Engineer: The site on this ABM domain-containing protein is a helical surface where nonpolar side chains lie among charged and polar ones. A binder has to cover the greasy parts without leaving polar groups cut off from both water and a partner. Ours is a 78-residue minibinder.

The target sequence is: MPCGQYVPATQHKPKDSPAMTTSPLTIVAEFRIAAEHRAHFLELCAYDSAHSVADEAGCQRFEAVSPSDDPQTIILLEVYDDEAAFEAHLATPHFKVFETGVKELGAELVSLRKAARMAPVA

The starting binder is: SREEMERLARKMEEMADEVIANRGTEESVHALLERVMDEFAAHAENGEVDDEDYPYFIKNTIKVHKKLMKYLEEKAAQ

This is the structural model for those sequences.
Amino acid sequence: MPCGQYVPATQHKPKDSPAMTTSPLTIVAEFRIAAEHRAHFLELCAYDSAHSVADEAGCQRFEAVSPSDDPQTIILLEVYDDEAAFEAHLATPHFKVFETGVKELGAELVSLRKAARMAPVA
Amino acid sequence: SREEMERLARKMEEMADEVIANRGTEESVHALLERVMDEFAAHAENGEVDDEDYPYFIKNTIKVHKKLMKYLEEKAAQ
């Protein structure tokens, strides 16, 4: 009998609630960088951070952190109003500077995760 | 044009060499680093980015950045 696949009748997902408040979108991006390039990479991170916060209405926060037990890992903690704000960030000239620097320094993007903030609550 | 980008790249390297030769402060070096990145960003914003024109400019920008960072590291060690 019906061991087959089925599609729930209610799987349509309208993205038509623009008036609804959405949770901020958190980006957690982990990079590995060779020791000889670490200082240069951090300067690129600082540039991207400063301009993201200053020039993007939808960027709430942008931090670069260095795990205390792994100096060749740098983690970017970014918070945007929503997915559209993150897409806008990717189109900025300051992101282009960062992206180009990542390529030229051989920094490796180990992971990029999108997350909804669960605490604190608004 | 490619020639204009090459001229800009050489000018930025000259500025870095001058700041270093004049024993520039950490603040002046960071200001120059920011200016170098701002020039790159301005060109990326003002037009279609051509990867063929960018490889030289990008490599020179990274070279200038490394030179200035090396100076800062040596200055901090003194």

Analyst: All structures here are models, so every effect on binding is a prediction rather than a measurement.

Engineer: What does K66->E do in binder helix 3?

Analyst: Computed binding stays about level, and the start remains the current lead. K66 only grazes target H37, and glutamate likewise skims target E36 and H37. Charge seems to matter little at this fringe position.

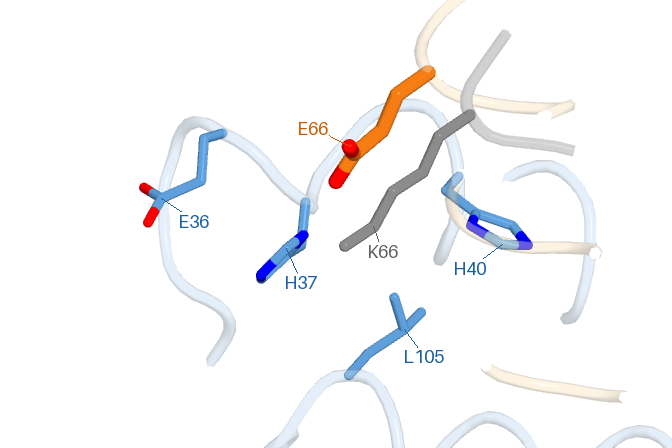
K66->E near target E36 and H37, with the old side chain gray, the new one orange and target residues blue. Dashes in these pictures mark polar contacts in a single prediction; the text goes by what most predictions agree on, which may be fewer bonds.

Engineer: What about I58->L with I62->Y, on the same helix?

Analyst: Predicted affinity is essentially unchanged, so neither is kept. Leucine rests on target T100 and E104, as I58 does. I62 meets target E104 and L105, whereas tyrosine lies against H37, H40 and L105 and hydrogen bonds to H37. The pair rearranges contacts without a net benefit.

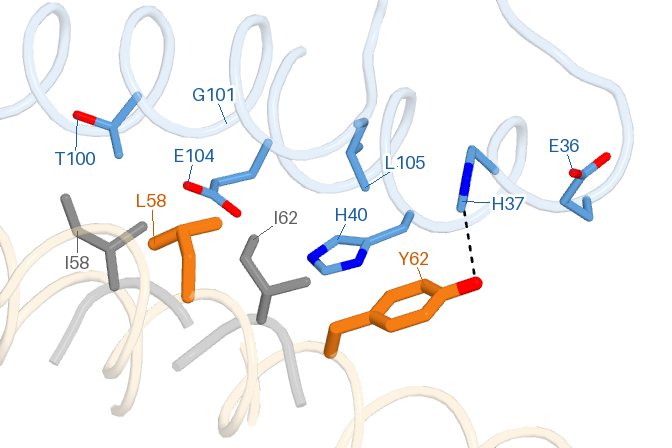
I58->L and I62->Y with target H37, H40, T100, E104 and L105.

Engineer: How does F40->W fare in helix 2?

Analyst: It is expected to hurt. Binder F40 sits against target V97 and T100, but with tryptophan the binder has no reliable placement. The double ring may be too bulky there.

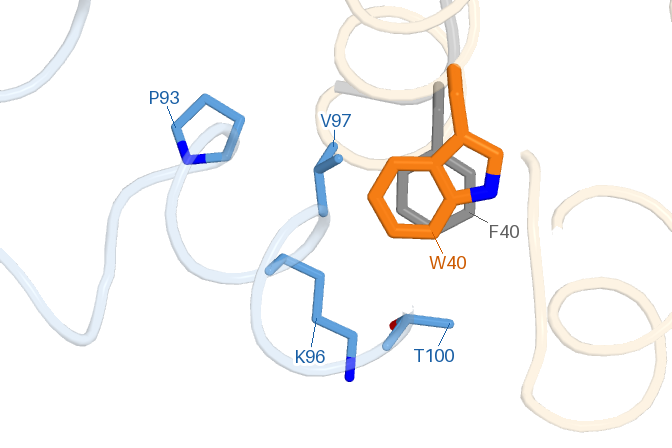
F40->W beside target P93, K96, V97 and T100.

Engineer: And F40->Y?

Analyst: Computed binding goes down. Tyrosine adds only a hydroxyl to the ring that covers target V97 and T100, yet the binding mode becomes uncertain. Perhaps this spot cannot take a longer side chain.

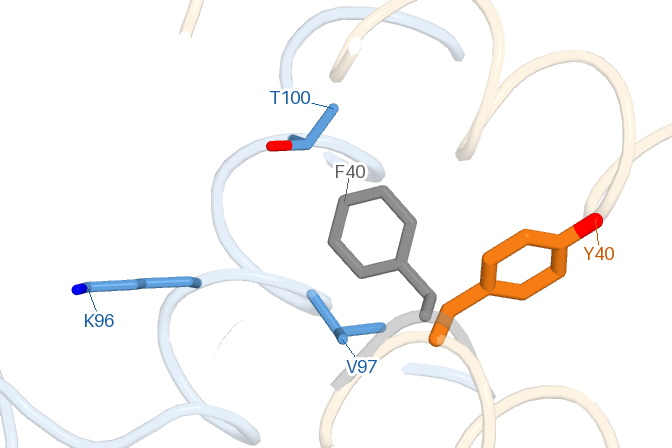
F40->Y beside target K96, V97 and T100.

Engineer: Back on helix 3, what happens with K66->Y?

Analyst: This variant is inferior by the score. An aromatic ring replaces a flexible lysine, and no dependable complex emerges. Lysine's faint contact with target H37 does not explain why.

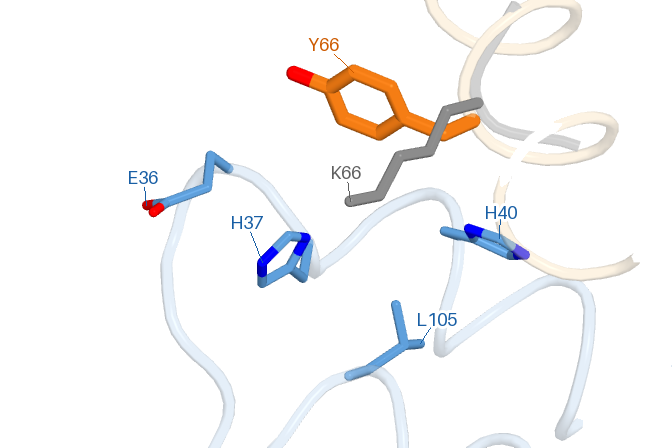
K66->Y near target E36, H37 and H40.

Engineer: What does M37->R do in helix 2?

Analyst: Predicted affinity is lower. Methionine nestles against target Y47 and V97, while the arginine variant cannot be positioned with confidence. A likely reason is the cost of putting a charge between nonpolar surfaces.

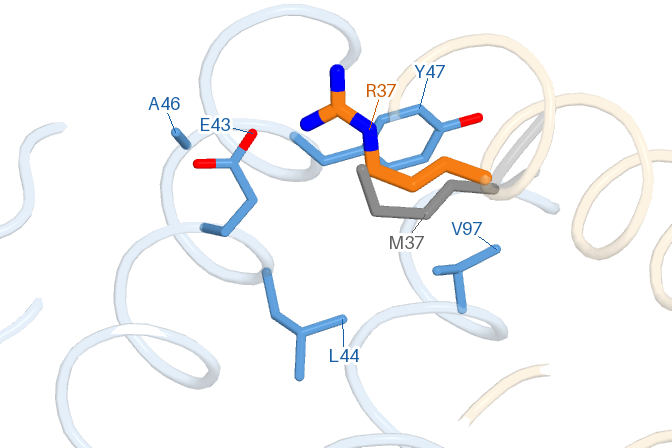
M37->R, laid onto the earlier design's pose, with target E43, Y47 and V97.

Engineer: And F40->H?

Analyst: It is about even by the score, so phenylalanine stays. Histidine keeps the contacts with target V97 and T100. Since this small polar ring is tolerated and both larger rings are not, size appears to matter more than polarity here.

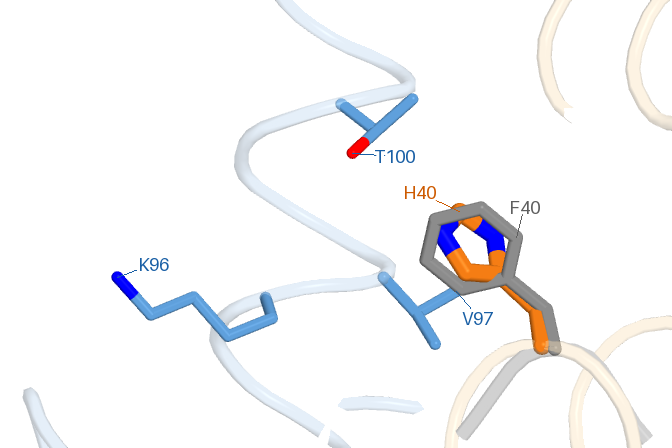
F40->H beside target K96, V97 and T100.

Engineer: What about E34->F, also in helix 2?

Analyst: Computed binding goes up sharply, and this variant becomes the current lead. Glutamate hardly reaches target Y47 and H51, whereas phenylalanine spreads across A46, Y47 and A50. Two alanines and a tyrosine offer a nonpolar bed, and covering it with a flat hydrophobic ring plausibly explains the gain. Elsewhere, binder Y54 picks up target T100 and binder I58 picks up target G101, while binder H65 leaves target E43.

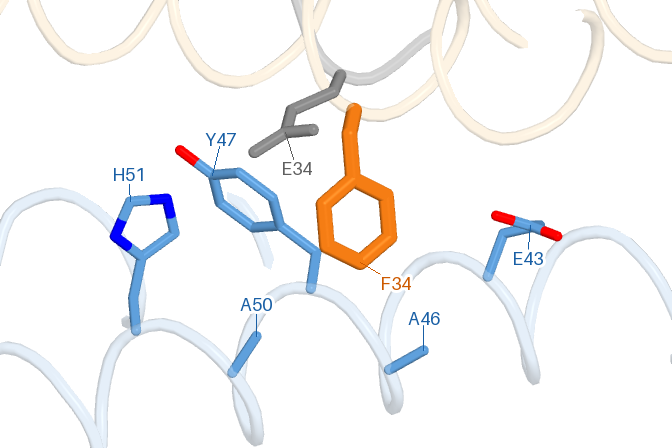
E34->F with target A46, Y47, A50 and H51.

Engineer: From there, what comes of F34->L together with P55->I in helix 3?

Analyst: Predicted affinity is much lower. Leucine holds target Y47 but gives up A46 and A50. Isoleucine, like the proline, only brushes target T100 and E104, and binder H65 gains a hydrogen bond to target H40. Uncovering the alanines is a plausible cause, but the two changes cannot be separated.

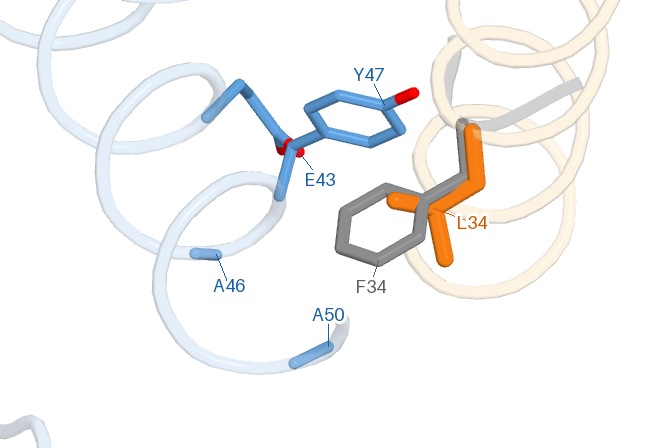
F34->L with target A46, Y47 and A50.

Engineer: And P55->Y alone?

Analyst: That change is expected to hurt. Unlike the loosely touching proline, tyrosine presses against target E104 and hydrogen bonds to it. However, binder Y54 loses target T100 and binder I58 loses target G101, so the new bond may come at the expense of neighboring packing.

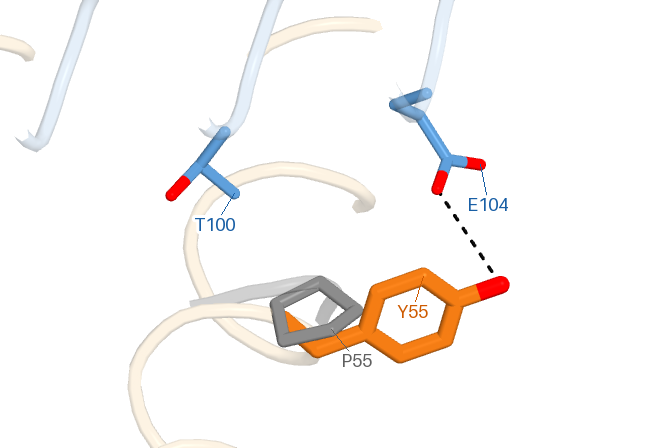
P55->Y near target T100 and E104.

Engineer: How does F34->H compare with the current lead?

Analyst: It is far inferior by the score. Histidine retains target Y47 but not A46 or A50, and binder I58 slips off target G101. A smaller, more polar ring seems a poor cover for the alanine patch.

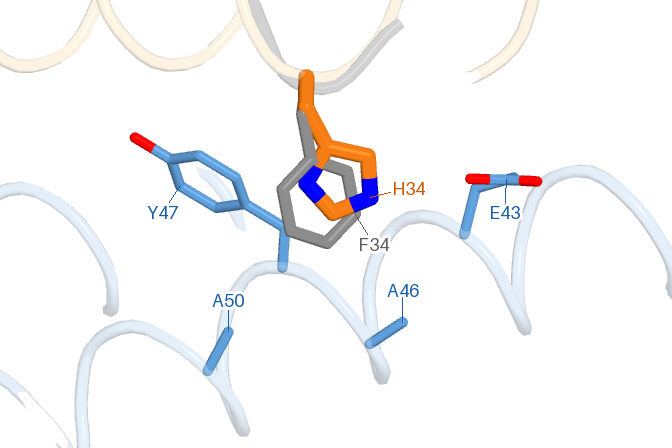
F34->H with target A46, Y47 and A50.

Engineer: What does Y54->F do in helix 3?

Analyst: Computed binding holds roughly steady, and the change is not kept. Tyrosine leans on target K96 and T100, phenylalanine on K96 only. Binder I58 loses target G101, while binder H65 gains a hydrogen bond to target H40. The hydroxyl looks dispensable.

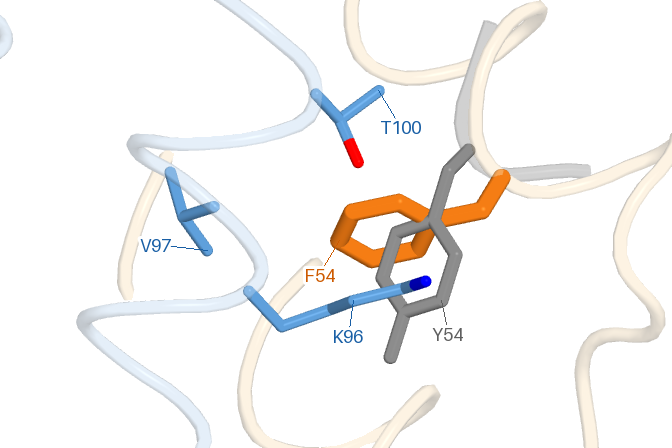
Y54->F beside target K96, V97 and T100.

Engineer: What about H30->M in helix 2, combined with Y54->Q?

Analyst: Computed binding goes down steeply. In the current lead, binder H30 touches and hydrogen bonds to target E43, and binder Y54 covers target K96 and T100. The variant has no trustworthy bound arrangement. Methionine cannot donate that hydrogen bond and glutamine lacks the ring, so either change or both could be responsible.

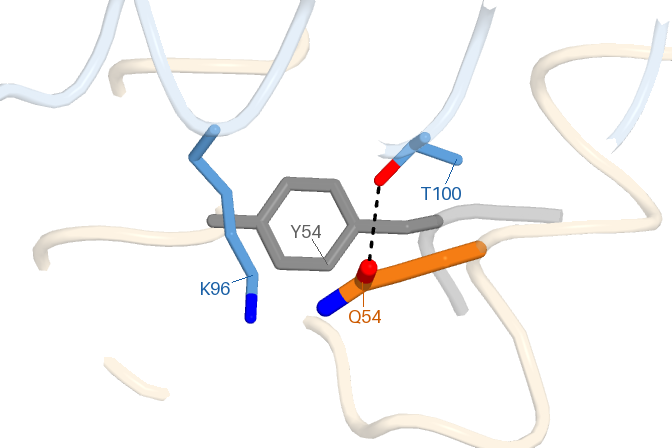
Y54->Q near target K96 and T100.

Engineer: And E4->L in helix 1 with V36->A in helix 2?

Analyst: Predicted affinity is much higher, and both join F34 in the current lead. Neither position has a lasting contact with the target, before or after. Elsewhere, binder T61 and H65 gain hydrogen bonds to target H40, and binder I58 loses target G101. Leucine and alanine both suit helices, so the pair may stabilize the fold or adjust how its helices sit. That is an inference, and neither change can be credited alone.

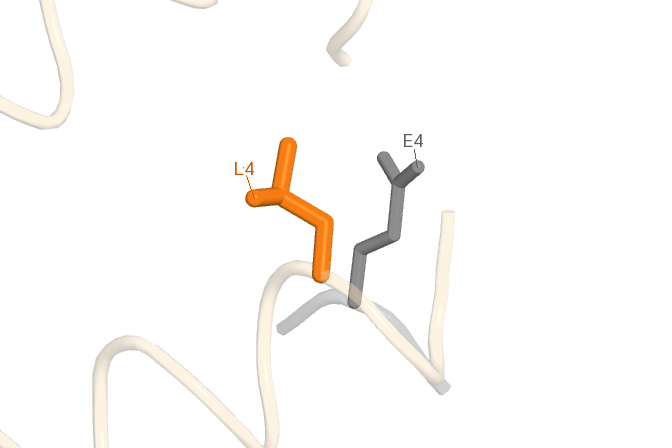
E4->L, with no target residue close enough to be drawn.

Engineer: What does F34->W do in that design?

Analyst: It is inferior by the score, so F34 stays. Tryptophan still covers target A46, Y47 and A50 and adds a hydrogen bond to E43, so the contacts do not account for the drop. The larger ring may fit less comfortably.

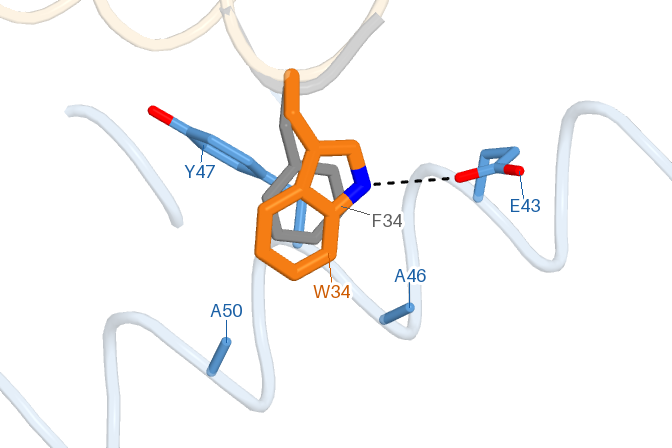
F34->W with target E43, A46, Y47 and A50.

Engineer: How about A41->V in helix 2?

Analyst: It is expected to help, and it enters the current lead. Alanine scarcely reaches target Y47 and P93 in this design, while valine settles against both, probably filling a small nonpolar gap. Binder D38 also gains packing against target Y47, though binder E45 loses target P93.

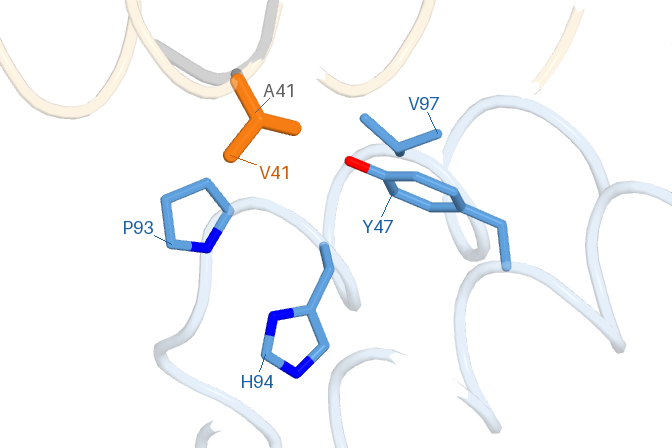
A41->V with target Y47, P93, H94 and V97.

Engineer: Which design is best overall?

Analyst: The one carrying E4->L, E34->F, V36->A and A41->V, whose predicted affinity is far higher than the start's and whose interface is modeled with confidence.

Its sequence is: SRELMERLARKMEEMADEVIANRGTEESVHALLFRAMDEFVAHAENGEVDDEDYPYFIKNTIKVHKKLMKYLEEKAAQ

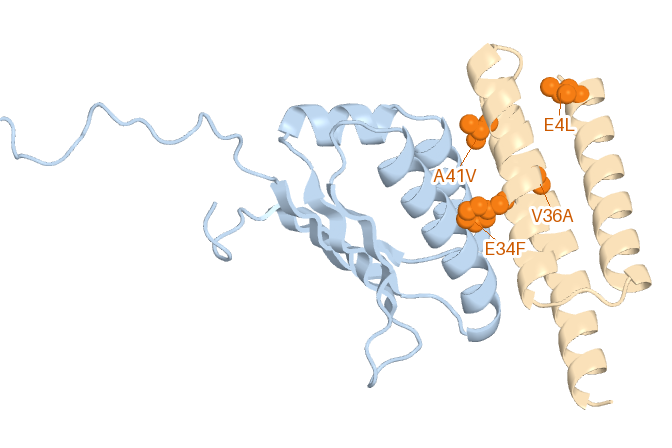
The whole final complex, with the target pale blue, the binder pale orange and side chains that differ from the start as orange spheres.

Engineer: So what does this target want from a binder?

Analyst: The predictions favor a hydrophobic center on binder helix 2, with each side chain sized to its site. That means phenylalanine at 34 over target A46, Y47 and A50, methionine at 37 against target Y47 and V97, and valine at 41 against target Y47 and P93. Binder position 40 suits a ring no larger than phenylalanine.

Helix 3 extends the modeled packing, with an aromatic ring at 54 beside target K96, binder I58 on target V97, T100 and E104, and binder I62 on target H40 and L105. Polar partners surround this center, although their individual worth is untested. Binder H30 hydrogen bonds to target E43, binder D38 to target Y47 and H51, and binder T61 and H65 to target H40, while binder D51 forms a salt bridge with target K96. Away from the interface, binder L4 and A36 are favored as a pair.

On the binder, the predictions argue against arginine at 37, larger rings at 40, tyrosine at 55 or 66, and polar or oversized side chains at 34. They favor closely fitted nonpolar contact over bulk added for an extra hydrogen bond.